# Redesigning a minibinder against a Flavobacterium DUF3592 protein

The binder covers a surface made of two parts: a long helix, largely hydrophobic in the middle and polar toward its ends, and neighboring strands rich in tyrosines and basic residues. The target is a DUF3592 domain-containing protein from Flavobacterium.

Target sequence: MTRTEKILGTLFCLTMVFFIYLSNRDESKNNEMINKSKFTTIAKVYEIKSGKTYTYARFYFFFNQEKYYSGDYVSNDMRKTINRYYRVDLSSVDPKYSKIHLDQEVTDSIEIVKAGFKYK

The 72-residue starting binder meets it with two helices: DEKREILIEAMSTGTEIMSKLIAVRAAKAAVEARGGSKKFPDIEDALHMAQHELKEQLKEQLLINIYVVFHL

Here is the predicted structure of the unmutated complex.
């Protein structure tokens, strides 16, 4: 390859890195919004969606007596989380910004009912 | 010339992925302006997943482009 082609190819690679950075920065906005006005409650995982490069958990929770649906990327092989309850942190200003903690399962039925879920 | 064709193809593929990322980011902005996840939770989830998938595709393509530029 000519020197010019290597320079152009290198600049193109840097452009690709910039787009990856922008996408990662969009993801960090979620954490920023949660940390500004954090509220912790319980979410129920109801679906695991898998793609070629990702596993995505769908969950719902209640805030101010309203039901919110959300999702988050999780580790591979998380299908066992379906119909189980986990701690979720959310922004009390805008609850669409949320983060589920699949390492913090909740099994206490009193806590689950207090969070807004139907008993049994 | 073969190496040049490989570079052009790699750059073309990278451009397609980045163009799709631009479109997804624009669609996310449009959905947010119209009520966001409260009105369109399924659409917002789909755009979020598409952005993540395209980002991962771009990371894979970046490795190919690096190889083409520095090892061919």
């Amino acid at each position: 390859m000519t020197r010019t082609e290597k320079i152009l190819g290198t600049l193109f690679c840097l452009t690709m890195v910039f787009f990856i950075y922008l996408s990662n920065r969009d993801e960090s906005k979620n954490n920023e919004m949660i940390n500004k006005s954090k509220f912790t409650t319980i979410a129920k995982v109801y679906e695991i969606k898998s793609g070629k490069t990702y596993t995505y958990a769908r969950f719902y929770f209640f805030f101010n007596q309203e039901k919110y649906y959300s999702g988050d990327y999780v580790s591979n092989d998380m299908r066992k989380t379906i119909n189980r309850y986990y701690r979720v942190d959310l922004s009390s200003v805008d609850p669409k910004y949320s983060k589920i903690h699949l390492d913090q399962e909740v099994t206490d039925s009193i806590e689950i009912v207090k969070a807004g879920f139907k008993y049994k | 010339d073969e190496k040049r064709e490989i570079l052009i193809e790699a750059m073309s593929t990278g451009t397609e992925i980045m163009s799709k990322l631009i479109a997804v980011r624009a669609a996310k902005a449009a959905v947010e302006a119209r009520g966001g996840s409260k009105k369109f939770p399924d659409i917002e989830d789909a755009l979020h997943m598409a952005q993540h998938e395209l980002k991962e595709q771009l990371k894979e393509q970046l490795l190919i482009n690096i190889y083409v530029v520095f090892h061919l």

All structures here are computed, and each outcome reflects a prediction of interface quality, not a measurement. Each mutant is built from the baseline, the best design so far, and compared with it. Mutations always refer to the binder, and target residues are identified as such.

## G14A, M49F and E53R

What do G14A, M49F and E53R do to the starting design?

Predicted affinity stays about the same, so the baseline stands. In the first helix, Ala14 rests against target Phe12 and Met16, which glycine only grazes. In the second, Phe49 keeps target Tyr54 but trades target Lys49 and Tyr56 for Tyr73, while Arg53 finds no stable partner. Gains and losses may cancel.

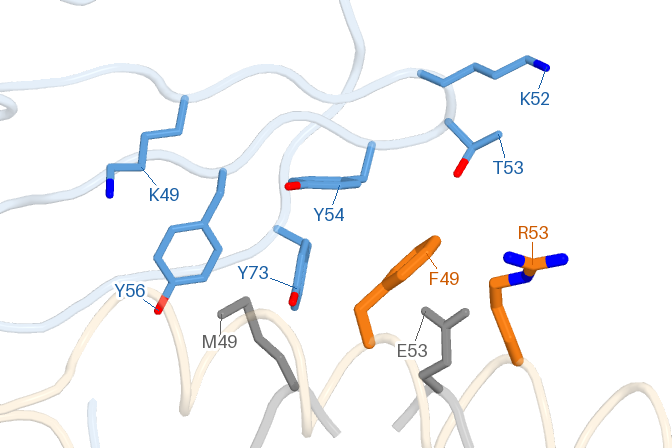
M49F and E53R near target Lys49, Tyr54, Tyr56 and Tyr73, with old side chains gray, new ones orange and target residues blue. Throughout, dashed lines are the polar contacts of just the one model drawn; some don't hold up in repeat predictions, and the text doesn't count them.

## M49I and H52R

How does the binder fare with M49I and H52R in its second helix?

It is predicted to bind better and becomes the baseline. Ile49 retains target Tyr54 and Tyr56, leaves target Lys49 and adds a backbone hydrogen bond to target Tyr73. Arg52 lies against that same tyrosine, as histidine does. The less flexible isoleucine may seat the helix better on the strands, though neither mutation is tested alone.

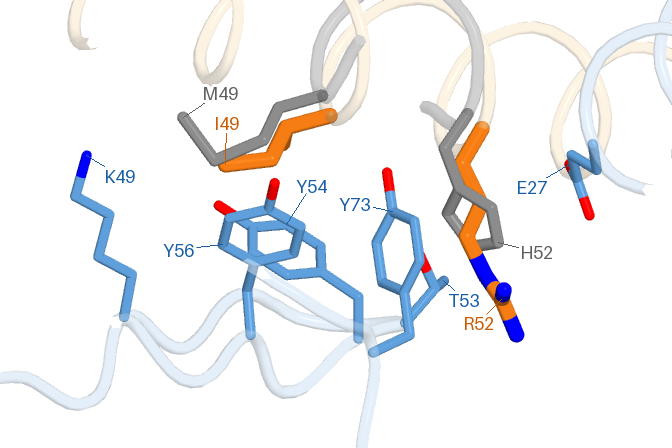
M49I and H52R with target Lys49, Tyr54, Tyr56 and Tyr73.

## R52H, E56K and F70Y

What follows from combining R52H, E56K and F70Y?

The modelled interaction is essentially unchanged, and the mutant is set aside. His52 gains a hydrogen bond to target Tyr73, and Lys56 bonds to target Thr53. Tyr70 replaces phenylalanine's nonpolar contact with target Thr10 by a hydrogen bond. Such bonds compete with water, which may limit their value.

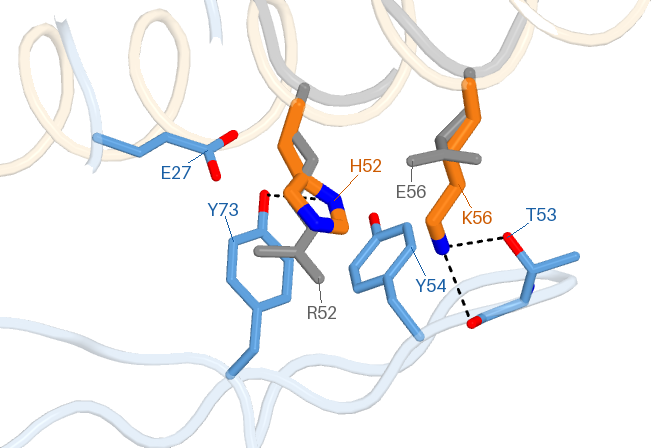
R52H and E56K beside target Glu27, Thr53, Tyr54 and Tyr73.

## D45A, R52H and F70Y

What if R52H and F70Y come with D45A instead?

This combination is expected to enhance affinity, and all three mutations carry forward. Asp45 forms salt bridges with target Lys49 and Arg58 and a hydrogen bond with target Tyr56; Ala45 simply rests against the arginine. Binder Asp42 takes over the salt bridge to that arginine, and binder Pro41 meets target Tyr69. His52 and Tyr70 hydrogen-bond to target Glu27 and Thr10, respectively. Comparison with the previous mutant points to D45A without isolating it: a small side chain may let the second helix settle closer.

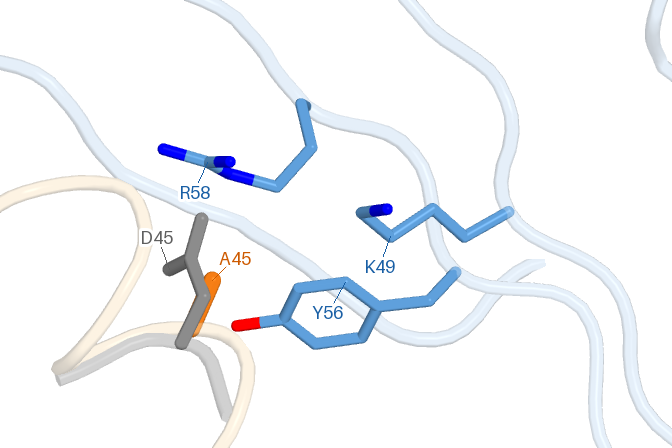
D45A facing target Lys49, Tyr56 and Arg58.

## S37A and K59Q

Do S37A and K59Q alter the prediction?

Expected affinity hardly moves, and the baseline remains. Loop position 37 only skims target Tyr69 with either side chain. Gln59 leans on target Ile20 as lysine does, suggesting that this contact needs no charge.

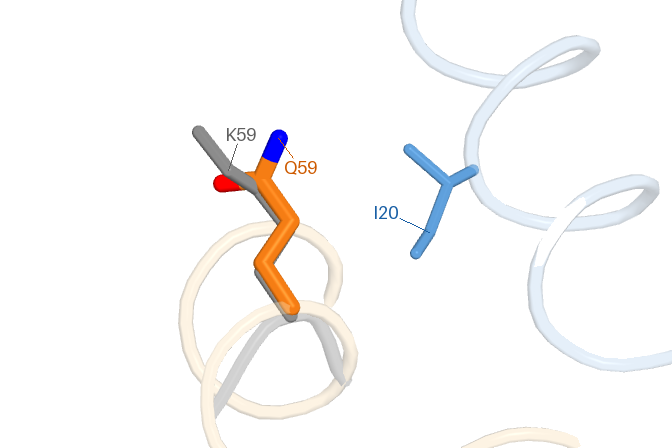
K59Q next to target Ile20.

## H48K and L72Q

What is the effect of H48K with L72Q?

The mutant is predicted to bind about equally well and is not kept. Lys48 preserves the backbone hydrogen bond to target Tyr73 and adds a bond to target Tyr56. Position 72, at the binder's tail, has no lasting target contact either way.

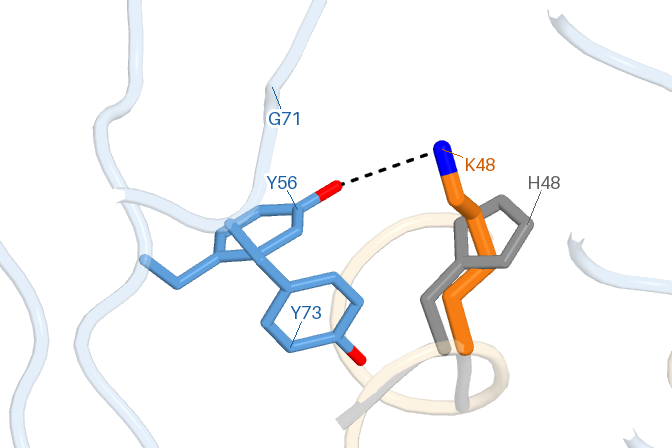
H48K among target Tyr56, Gly71 and Tyr73.

## H48V, E53I and K55L

How does the interface respond to the hydrophobic mutations H48V, E53I and K55L?

Its modelled strength holds level, leaving the baseline in place. Val48 fits against target Tyr56 and Tyr73, and Ile53 keeps target Tyr54. Leu55 still touches target Ser23 but gives up lysine's hydrogen bond to target Asn24 and salt bridge to target Glu27. Added nonpolar contact may offset the lost polar bonds.

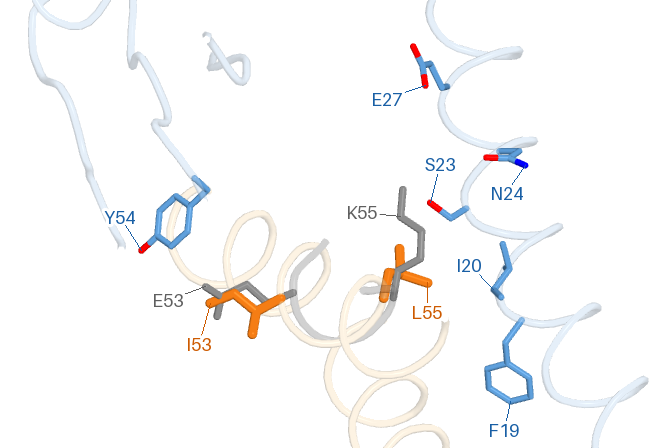
K55L and E53I with target Ser23, Asn24, Glu27 and Tyr54.

## H48K and K59Q

What happens when H48K is paired with K59Q?

No appreciable change in affinity is predicted, so the baseline stays. The backbone bond from position 48 to target Tyr73 persists, as does the contact between position 59 and target Ile20. Neither appears to require the original side chain.

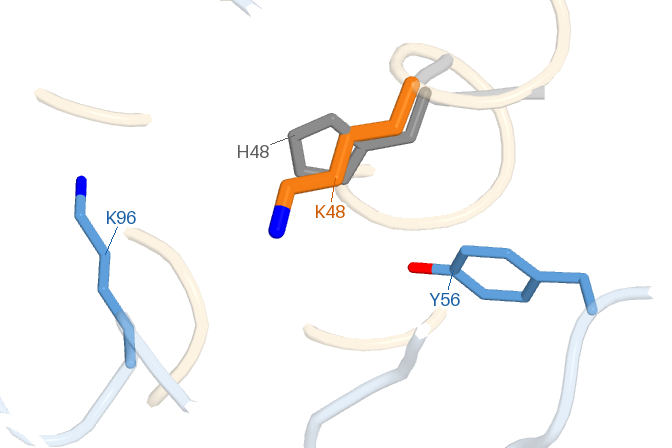
H48K shown with target Tyr56 and Lys96.

## G14F and H52Y

Where do the aromatic mutations G14F and H52Y lead?

The modelled interaction gets much weaker, and both are discarded. Phe14 reaches target Phe12, Thr15 and Met16, exactly the residues that binder Met18 now loses. Tyr52 keeps target Tyr73 and adds target Tyr54, but lacks histidine's bond to target Glu27. The ring at position 14 plausibly crowds out a well-fitted methionine, although H52Y may contribute.

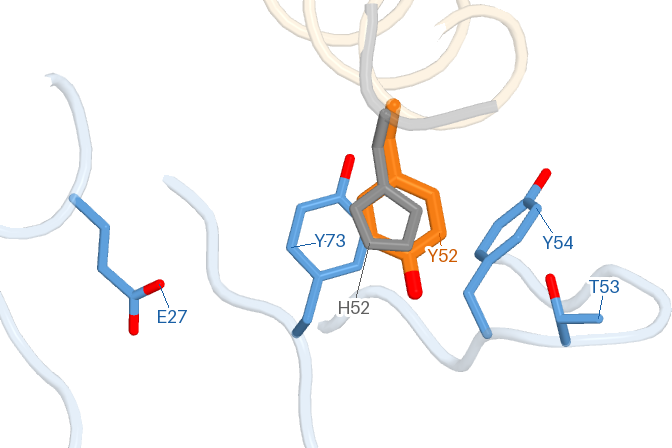
H52Y near target Glu27, Tyr54 and Tyr73.

## R25Q, L58A and Q61Y

What comes of R25Q, L58A and Q61Y?

They are expected to reduce affinity sharply and are dropped. Leu58 spans target Met16, Phe19 and Ile20, whereas alanine reaches only the isoleucine. Tyr61 makes less contact with target Met16 than glutamine does, and Gln25 loses the salt bridge to target Asp26. Binder Leu21 also parts from target Phe19. Uncovering this hydrophobic patch is a likely cost, but the individual effects cannot be separated.

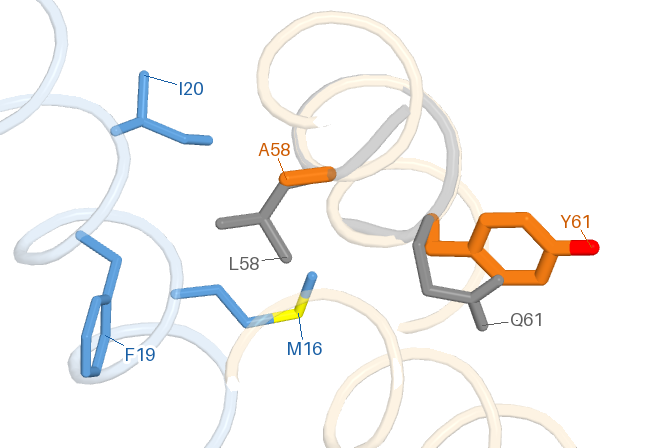
L58A and Q61Y opposite target Met16, Phe19 and Ile20.

## R4N and E32S

What happens when R4N and E32S remove charges from the first helix?

Predicted binding is much the same, and the baseline is retained. Asn4 loses arginine's salt bridge to target Glu5, while Ser32 turns a salt bridge with target Lys96 into a hydrogen bond. These outlying ion pairs seem to contribute little.

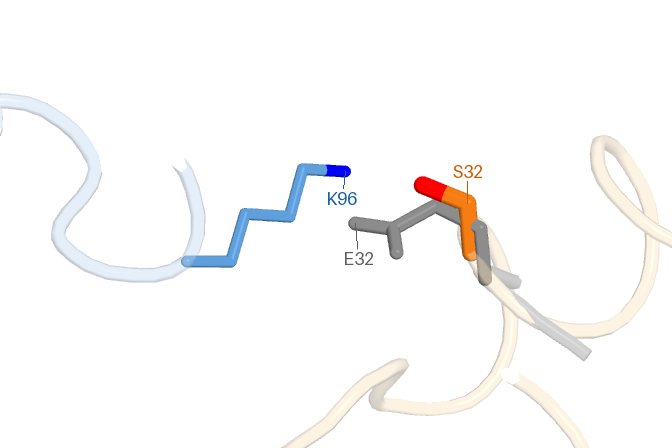
E32S beside target Lys96.

## K28R and K59Q

How does a mutant carrying K28R and K59Q compare?

The modelled interaction gets stronger, making this the new baseline. Arg28, in the first helix, brushes target Glu27 where lysine has no regular contact, and position 59 stays against target Ile20. Binder His48 gains hydrogen bonds to target Glu27 and Tyr56, while binder His52 and Lys55 release that glutamate. The earlier neutral mutants containing K59Q hint that K28R matters, perhaps through this rearrangement; the direct contacts explain little.

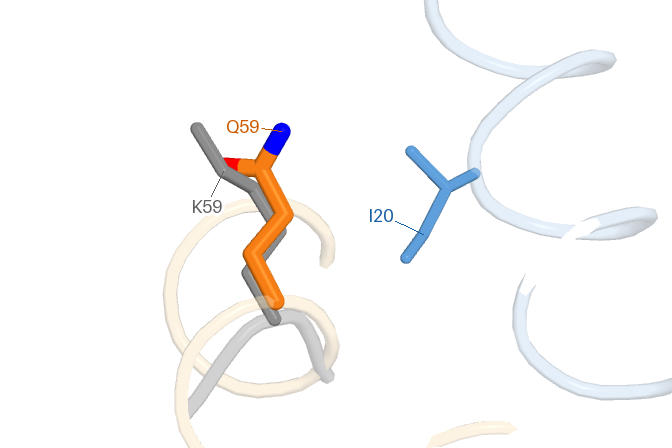
K59Q alongside target Ile20.

## R28G and V69Y

What do R28G and V69Y bring?

This mutant is predicted to bind far worse and is not adopted. Gly28 cannot reach target Glu27, and binder His48 loses its bonds to target Glu27 and Tyr56. Tyr69 keeps valine's contact with target Gly9 but shifts from target Lys6 to Cys13. Glycine may loosen the first helix, tyrosine may be too bulky where the second lies close to the target, or both.

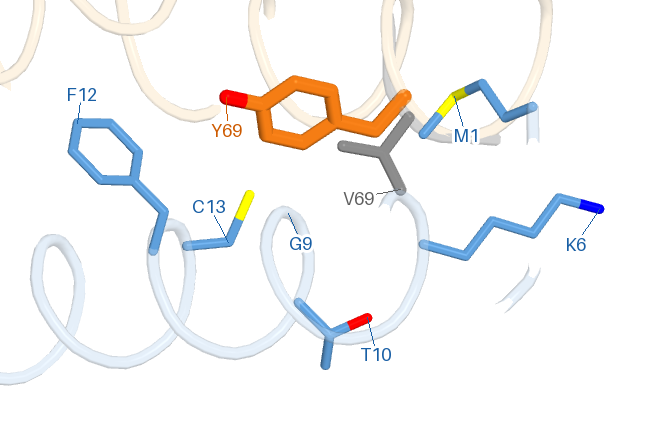
V69Y with target Lys6, Gly9, Thr10 and Cys13.

## A45P and E53K

How do A45P and E53K affect the design?

The pair is expected to reduce affinity, so the baseline stands. Pro45 touches target Tyr56 as well as Arg58, and Lys53 keeps target Tyr54. However, binder Pro41 loses target Tyr69, and binder Ile49 loses target Lys49. Proline lacks the amide hydrogen used in helical bonding and may distort this stretch, though the charge reversal could also matter.

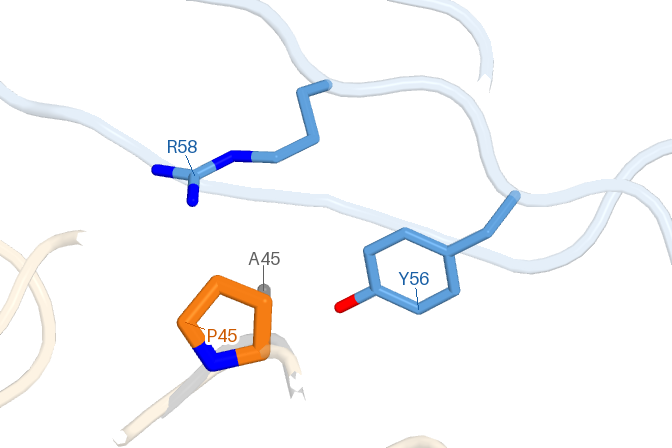
A45P against target Tyr56 and Arg58.

## R4Q and Q59R

Does predicted affinity shift with R4Q and Q59R?

It stays roughly level, and neither mutation is kept. Gln4 gives up the salt bridge to target Glu5, again without apparent cost. Arg59 lies along target Ile20, as glutamine and lysine do.

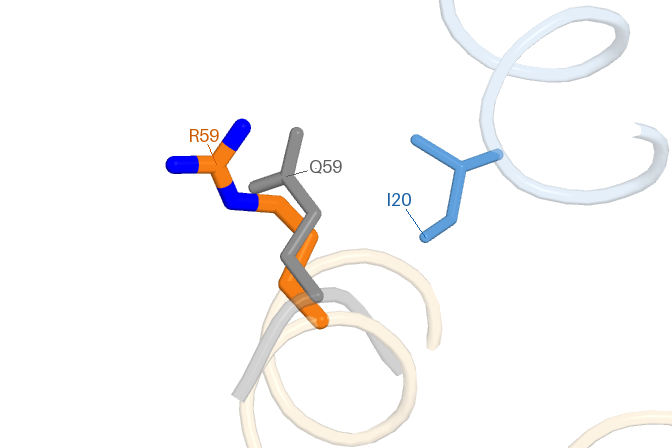
Q59R near target Ile20.

## K55F, Q61R and I66V

What results from K55F, Q61R and I66V in the second helix?

The modelled interaction gets weaker, and the mutant is set aside. Phe55 spreads over target Ile20, Ser23 and Asn24 but cannot make lysine's hydrogen bond to the asparagine. Arg61 largely withdraws from target Met16, while position 66 remains marginal to target Cys13. Binder Leu21 and Arg25 lose their packing against target Phe19 and Leu22, respectively. Since the neutral mutant with K55L also lacks that hydrogen bond, disturbed packing seems the likelier cause.

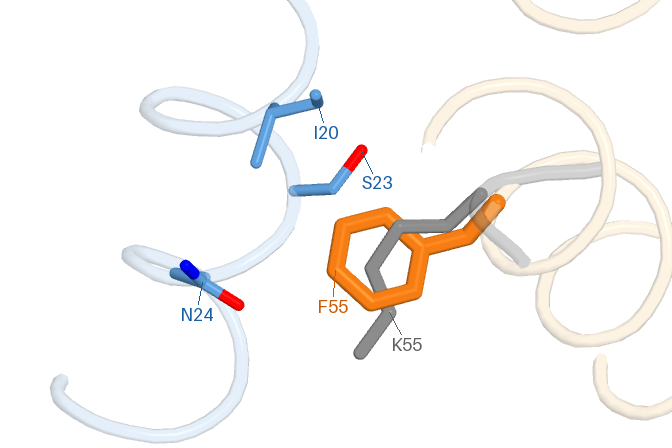
K55F beside target Ile20, Ser23 and Asn24.

## E32R, H48D and I49E

What do the charge changes E32R, H48D and I49E produce?

Binding is predicted to be much worse, and none carries forward. Glu49 forms salt bridges with target Lys49 and Arg58 but abandons isoleucine's contact with target Tyr54. Asp48 keeps only the backbone bond to target Tyr73, losing histidine's links to target Glu27 and Tyr56. Arg32 puts a positive charge beside target Lys96 in place of a salt bridge. The new ion pairs probably cannot repay the lost packing, the repulsion and the cost of stripping water from carboxylates.

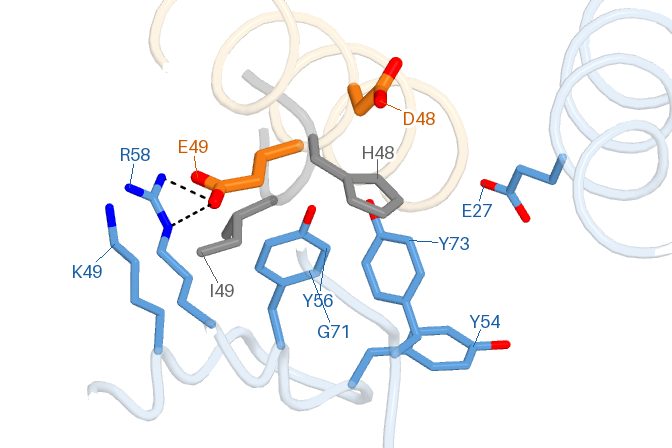
I49E and H48D among target Glu27, Lys49, Tyr54, Tyr56, Arg58 and Tyr73.

## The final design and what the target wants

The best design is the baseline established by K28R and K59Q, which also carries D45A, M49I and F70Y, with His52 restored. It is predicted to bind far better than the start, and its interface is modelled with confidence.

Final sequence: DEKREILIEAMSTGTEIMSKLIAVRAARAAVEARGGSKKFPDIEAALHIAQHELKEQLQEQLLINIYVVYHL

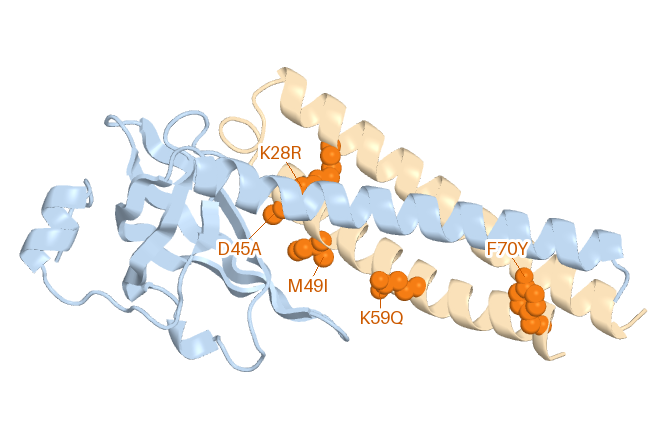
The final complex, with the target pale blue, the binder pale orange and side chains that differ from the start as orange spheres.

Along the target helix, the predictions favor closely fitted hydrophobic side chains. Binder Met11, Met18, Leu21, Ile22, Leu58 and Leu62 cover the patch around target Phe12, Met16, Phe19 and Ile20, flanked by binder Arg25 and Gln61. Binder Val69 and Tyr70 extend the coverage to target Gly9 and Thr10.

Over the strands, they favor a small residue at binder position 45, a branched hydrophobic one at 49, and histidine at 48 linking target Tyr56 and Glu27, with binder Arg28 near that glutamate. Binder positions 4 and 59 accept several polar side chains.

The predictions disfavor combinations that put bulky rings at binder positions 14, 55 or 69, shrink Leu58, enlarge Gln61, introduce glycine at 28 or proline at 45, or place acids at 48 and 49. Because these mutations come in groups, each preference is an inference. Overall, the predictions favor preserving the close fit of both binder helices over adding hydrogen bonds or salt bridges for their own sake.